Client: The target is a DUF1795 domain-containing protein from Maricaulis, possibly just one domain of it. The site mixes greasy side chains with small polar ones and exposed backbone. How does a binder cover the former without stranding the hydrogen-bonding groups of the latter?

The target sequence is: MMAGAHAQAVQPGLYDGRSIEGWTYSAERSSVAGLPTWVLTQASGDRVPVNCNIGTSPMSGSLSQWQEYFATVTPQSFMQELRSAGTDATAGYLTEVVTLNDRLALRNLLAANASGQKLEFMIVTISGADTLTTLTCTAFEGQLLPLMTEFYRFADQMRLDSAPAR

The starting design, an 82-residue minibinder, is: MEEIRKIFKKMLENNPELREKVREVLEKYEKGLSKDETLKELGKAFMPYNLSIWLHVYRAIKNGDGVITFEELVEMLKELLE

Co-folded model of the target and the binder:
């Protein structure tokens, strides 16, 4: 038995090889994004950038600061944050606090321009004790709402890394 | 920092156009572009490739108590561009 097959701790932002039903891991998109990235399985041969990626990073600030942020953020304030960070956000559709995998999470639905093309996003920020996990699902303009069920199914299958003993 | 560095390394190695844009932004910074404008220009460059990691880094820098400082980001990017 390979030692990694039983470990809970795997690559940041990934469950240890469990497939996400309905989605296919894409080595090409993962290389472009620098993060593990999946595309819709039925979209093979499709050049549409419909994909989801997962990243986990050490938490900036305290858990209570992030919980306060989650409680106060609005679609408008999230768009302002994106714009300040250099993202040409054009519409904020929804900001809501949800529970995923027994953790508090912030879900944002929005649109932004990238290289002259309007894209739509679901961005989910999930707080842990000392890490943040961000799920970003990307679609072409007009495709977010029709694909929300598929994006939610991705999020439901996502597992947060268990931090090994710190 | 090591995890952040790995992500940026992959993006820069795999995307020559991004490498050039980032190099241009850092040159402007060395010629006097402000920190805030440099962060905006880096954000414009990285956003099409990985919005998630860019937002995380941006927030860490703005919070000032985080995983990476602006100076550390600039130094890291310079090293990765060599």
């Amino acid at each position: 038995m390979m030692a990694g097959a039983h470990a809970q701790a795997v690559q940041p932002g990934l469950y240890d090889g469990r497939s996400i039903e309905g989605w296919t891991y894409s080595a090409e998109r993962s290389s472009v994004a620098g993060l593990p990235t999946w595309v819709l399985t039925q979209a093979s041969g499709d050049r549409v950038p419909v994909n989801c990626n997962i990243g986990t990073s050490p938490m900036s600030g305290s858990l209570s600061q992030w919980q306060e942020y989650f409680a106060t953020v609005t679609p408008q304030s999230f768009m302002q944050e994106l714009r300040s960070a250099g993202t040409d956000a054009t519409a904020g559709y929804l900001t809501e606090v949800v529970t995923l995998n027994d953790r508090l999470a912030l879900r944002n639905l929005l649109a932004a321009n990238a290289s002259g093309q309007k894209l739509e996003f679901m961005i989910v920020t999930i707080s842990g004790a000392d890490t943040l996990t961000t799920l970003t699902c990307t679609a072409f303009e007009g495709q977010l709402l029709p694909l929300m069920t598929e994006f939610y199914r991705f999020a439901d299958q996502m597992r947060l890394d268990s931090a090994p003993a710190r | 920092m090591e995890e952040i560095r790995k992500i940026f390394k992959k993006m820069l190695e795999n995307n020559p156009e991004l490498r050039e844009k980032v190099r241009e932004v850092l040159e402007k910074y060395e010629k006097g572009l402000s920190k805030d404008e440099t962060l905006k220009e880096l954000g414009k460059a990285f956003m099409p490739y990985n919005l998630s990691i860019w937002l995380h880094v941006y927030r860490a820098i703005k919070n000032g108590d985080g995983v990476i400082t602006f100076e550390e980001l600039v130094e890291m990017l310079k090293e990765l561009l060599e």

Consultant: We can examine that mutation by mutation, each time against the best design so far. All structures and outcomes here come from computation, not experiment.

Client: The binder's Lys40, in helix 3, grazes the target from Arg83 to Gly86. With K40E, which way would binding move?

Consultant: Downward, the prediction says, and no reliable pose emerges. Such light contacts explain little, though the reversed charge may be unwelcome near the backbone carbonyls ending that target helix.

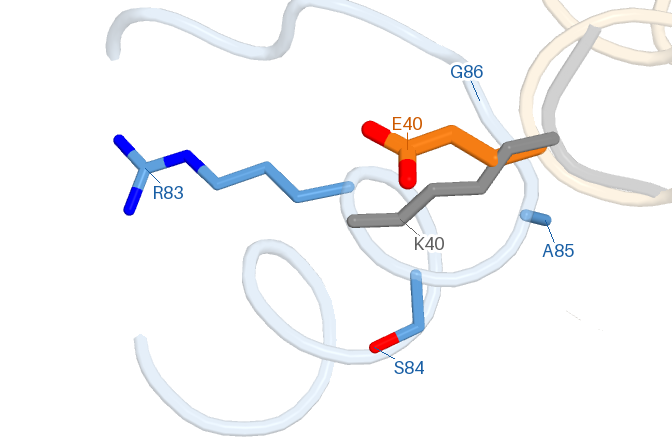
K40E beside target Arg83 to Gly86, with the old side chain gray, the new one orange and target residues blue. Each close-up shows one of several predicted models, with close polar atoms joined by dashes; a bond that most other predictions lack is treated as absent in the text.

Client: Gly43, in the same binder helix, brushes target Ala85 and Gly86. True or false: G43P would cost binding.

Consultant: True, with a large predicted loss and no trustworthy pose. Proline lacks the amide hydrogen a helix needs, and its ring probably crowds this close approach.

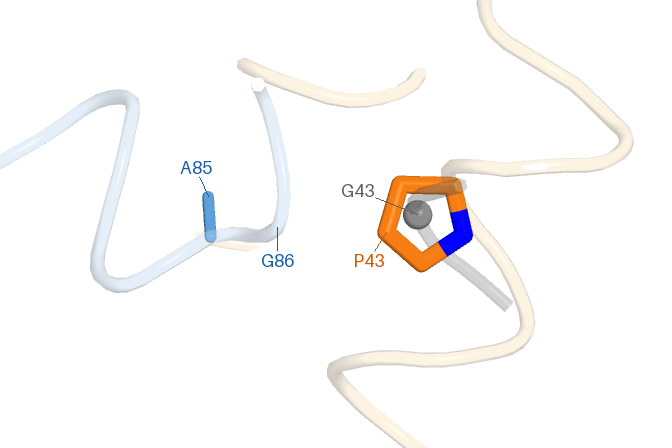
G43P beside target Ala85 and Gly86.

Client: Lys10, in binder helix 1, rests against target Gly34. Does K10T make a better or worse binder?

Consultant: A better one, as modelled, so it is carried forward. Thr10 keeps Gly34 and adds target Ser31. Elsewhere, binder Leu55 meets target Phe78, and binder Asp65 hydrogen-bonds to the target's Gly61 backbone. A short side chain plausibly sits more snugly on this shallow surface.

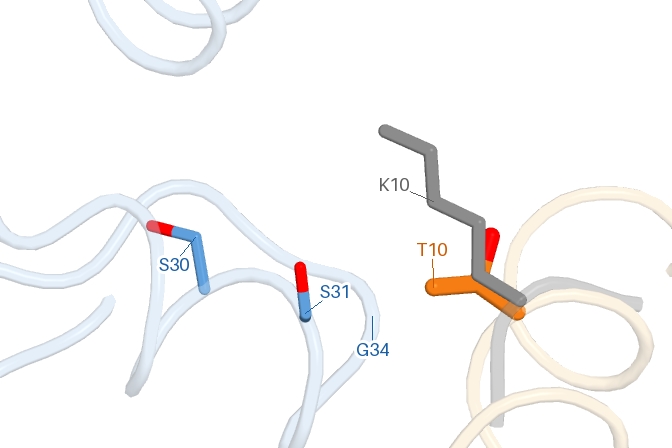
K10T with target Ser30, Ser31 and Gly34.

Client: Met47, in binder helix 3, lies on target Thr87 and Ala114. Suppose we add M47T: where does binding go?

Consultant: Up, by prediction, and this mutation stays too. Thr47 gives up Ala114 but hydrogen-bonds to Thr87 while still packing against it. Pairing hydroxyls seems to serve better here than a long, flexible hydrophobe.

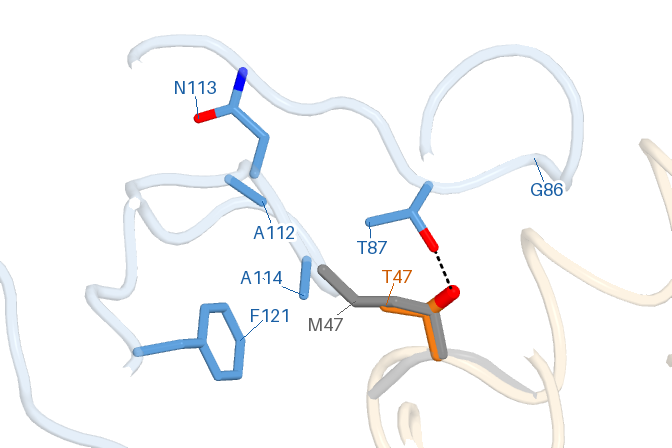
M47T with target residues including Thr87 and Ala114.

Client: Binder Ile7 covers target Gly34 and Leu35, Thr47 pairs with Thr87, and binder His56, in helix 4, hydrogen-bonds to target Ser57 and the Pro58 backbone. True or false: I7T/T47I/H56K would weaken binding.

Consultant: True; predicted binding falls steeply, and the pose is uncertain. A hydrophobic contact turns polar, a hydroxyl disappears and a ring becomes a flexible cation. Any of these could hurt, and the blame cannot be divided.

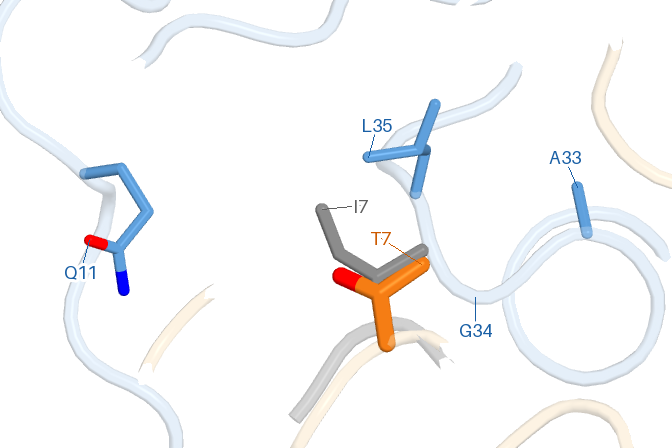
I7T, one of this design's mutations, with target Gln11, Ala33, Gly34 and Leu35.

Client: Glu3, in binder helix 1, has no lasting target contact. Is the binder better or worse with E3K?

Consultant: Worse, in the model. Lys3 only skims target Thr56. Farther off, binder Arg59 loses target Trp66 and its hydrogen bond to Tyr69, while binder Asp65 loses its bond to target Ser60. Those losses may matter, but why they follow is unclear.

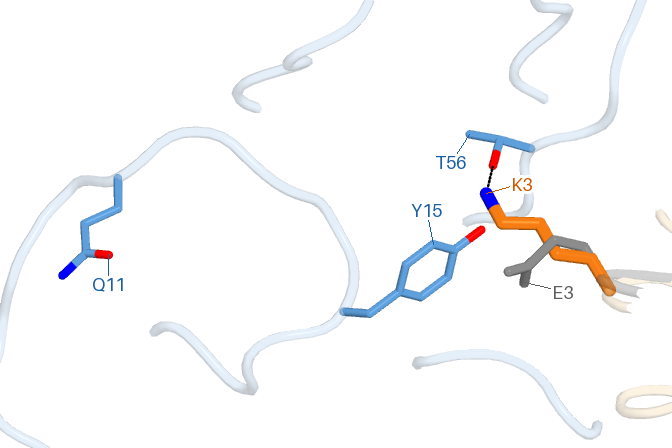
E3K with target Gln11, Tyr15 and Thr56.

Client: Glu30, in binder helix 2, also lacks a steady contact. Which direction would E30D take binding?

Consultant: Probably nowhere; the prediction is about flat, and Glu30 stays. Aspartate keeps the charge and likewise finds no partner. Binder Lys44 and Val67 slip off target Gly86 and Ser60, at little apparent cost.

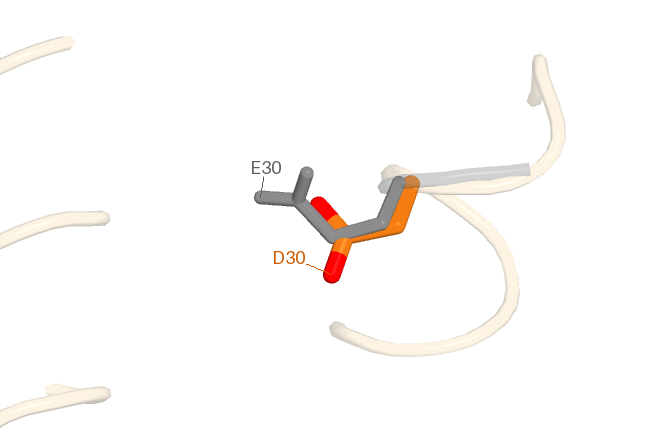
E30D, with no target residue near enough to draw.

Client: Binder Tyr58 lies on target Ser84 and Ala85, bonding to the Ser84 backbone. Binder Arg59 touches target Trp66, hydrogen-bonds to Tyr69 and forms a salt bridge with Glu81. The binder's loop residue Asp65 bonds to target Ser60 and the Gly61 backbone. True or false: Y58Q/R59L/D65F would lose binding.

Consultant: True, according to the prediction. Gln58 still bonds to Ser84, Leu59 retains only Tyr69, and Phe65 spreads over target Met59, Gly61, Gln65, Trp66 and Tyr69. The extra greasy contact apparently cannot repay the lost salt bridge and hydrogen bonds, though no mutation is isolated.

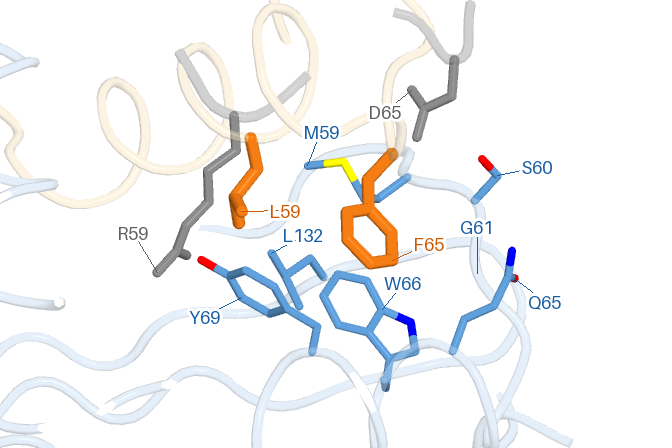
D65F and R59L, with the old binder laid onto the new pose, near target Ser60, Gly61, Trp66 and Tyr69.

Client: Asn50, in the binder loop before helix 4, hydrogen-bonds to the target's Ala33 backbone and touches Leu35. Better or worse with N50D?

Consultant: Far worse, as computed. Asp50 hardly reaches either residue. It is similar in shape but cannot donate a hydrogen bond, and it probably brings an unpaired charge close to a backbone carbonyl.

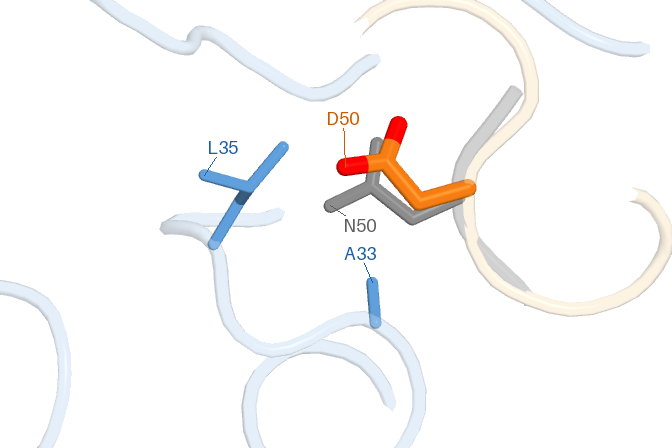
N50D with target Ala33 and Leu35.

Client: And if that same Asn50, with its Ala33 bond and Leu35 contact, undergoes N50L, where does binding head?

Consultant: Sharply down, the model predicts. Leu50 touches Leu35 but makes no hydrogen bond, while binder Met11 loses target Ala33 and binder His56 loses target Ser57. Since charged and neutral replacements both suffer, the amide's hydrogen bond is the likely common requirement.

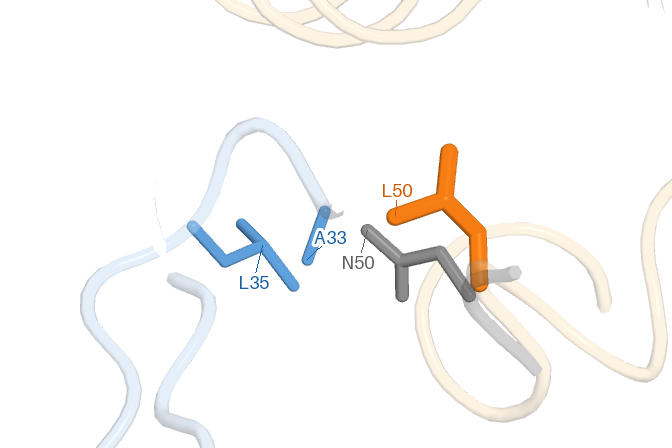
N50L with target Ala33 and Leu35.

Client: Lys44, in binder helix 3, leans on target Gly86. True or false: K44Y would sacrifice binding.

Consultant: True, a loss is predicted. Tyr44 keeps that contact and adds a backbone-to-backbone hydrogen bond with Gly86, but binder Lys40 and Leu51 lose target Ser84 and Thr87. The ring may nudge its neighbours out of place.

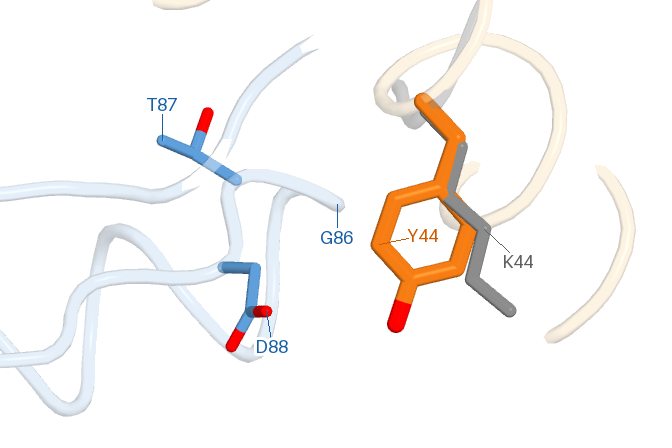
K44Y with target Gly86, Thr87 and Asp88.

Client: Ser52, in binder helix 4, sits against Thr134 on a target strand. Does S52G give a better or worse binder?

Consultant: Better, by prediction, and it joins the best design so far. Gly52 only grazes Thr134 and target Thr136, while binder Asn14 loses its bond to the target's Ser31 backbone and Asn50 loses Leu35. The contacts don't explain the gain; perhaps the helix settles more easily without a side chain here.

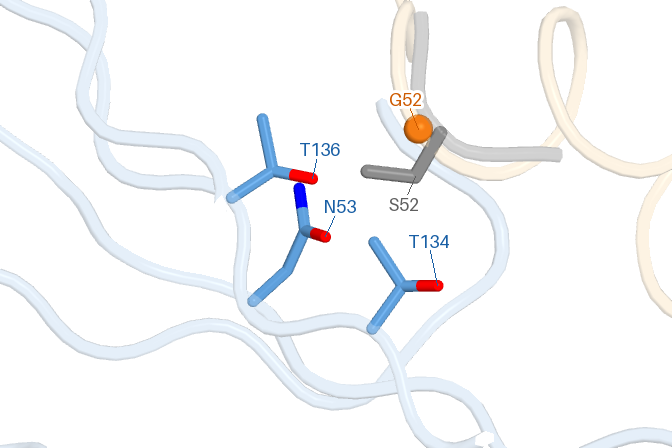
S52G with target Asn53, Thr134 and Thr136.

Client: The binder's loop residue Val67 touches target Ser60. How would binding shift under V67I?

Consultant: Hardly at all, in the model, so valine remains. Ile67 also reaches target Pro58, but one extra carbon at the rim probably buries too little to matter.

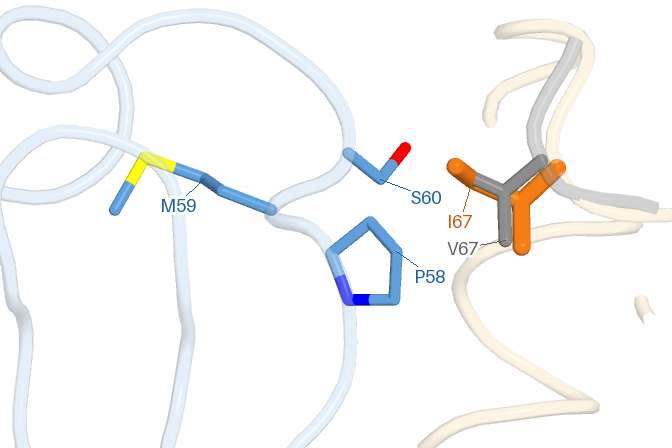
V67I with target Pro58, Met59 and Ser60.

Client: Binder Ile7 covers target Gly34 and Leu35, while Ile53 in helix 4 and Met76 in helix 5 have no steady target contact. True or false: I7V/I53F/M76I would cost binding.

Consultant: False; predicted binding improves, and all three are kept. Val7 holds the same contacts, Phe53 brushes target Leu35 and Thr136, and Ile76 stays off the interface. The binder's Gly52 backbone now hydrogen-bonds to Thr136, and binder Asn63 meets target Ser60. Repacking may seat the binder better, but no single mutation can take the credit.

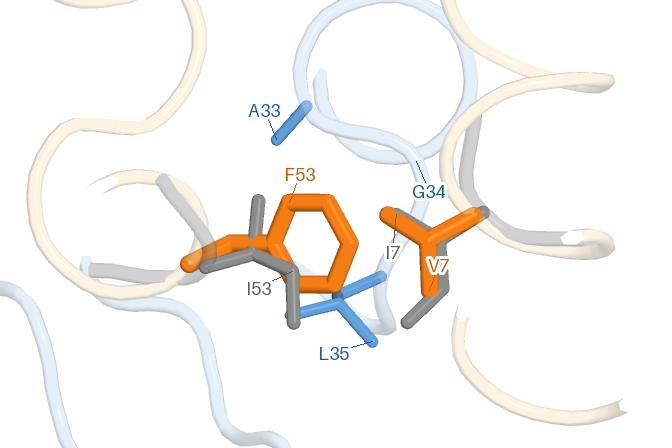
I7V and I53F with target Ala33, Gly34 and Leu35.

Client: Met11, in binder helix 1, packs against target Ala33. Better or worse with M11F?

Consultant: Much worse, as predicted, so methionine stays. Phe11 leaves Ala33 and just skims target Val32. Binder Leu51 loses target Leu82, Asn63 loses Ser60, and Lys44 loses a backbone bond it had by now formed with Gly86. The rigid ring probably cannot fit where methionine bends, and shifts the binder.

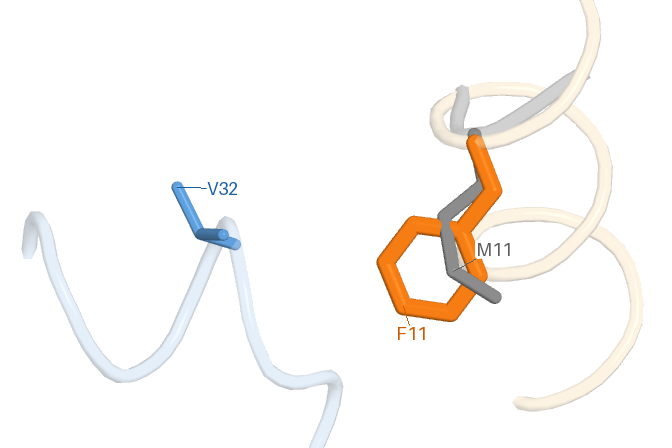
M11F near target Val32, with the old binder laid onto the new pose.

Client: Which design is best overall?

Consultant: The one carrying I7V/K10T/M47T/S52G/I53F/M76I. It is predicted to bind far better than the start, with a confidently modelled interface.

Its sequence is: MEEIRKVFKTMLENNPELREKVREVLEKYEKGLSKDETLKELGKAFTPYNLGFWLHVYRAIKNGDGVITFEELVEILKELLE

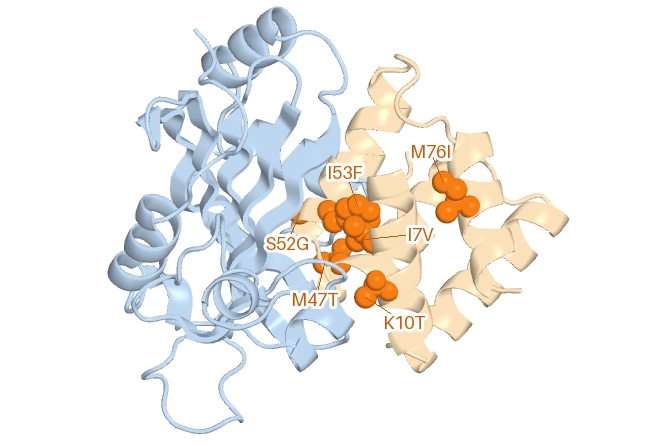
The final complex, with the target pale blue, the binder pale orange and the changed side chains as orange spheres.

Client: So what does this target want from a binder?

Consultant: The predictions favor a hydrophobic centre ringed by well-matched polar groups. In helix 4, binder Leu51 and Leu55 cover the target patch that includes Phe78, Leu82, Phe121 and Ile123, although neither leucine is varied here. Nearby, Gly52 lets its backbone meet target Thr136.

Along the target's Ser31 to Leu35 stretch, they favor a compact hydrophobe at binder position 7, threonine at 10, flexible methionine at 11 and, especially, asparagine at 50. Facing target Ala85 to Thr87, they favor glycine at 43, threonine at 47 and the lysines at 40 and 44. Binder His56, Tyr58, Arg59 and Asp65 supply further hydrogen bonds and the salt bridge to target Glu81, though their worth is judged only from combined mutations.

They disfavor proline at binder position 43, aromatic rings at 11 or 44, charge reversal at 3 or 40, and trading polar partners for greasy bulk.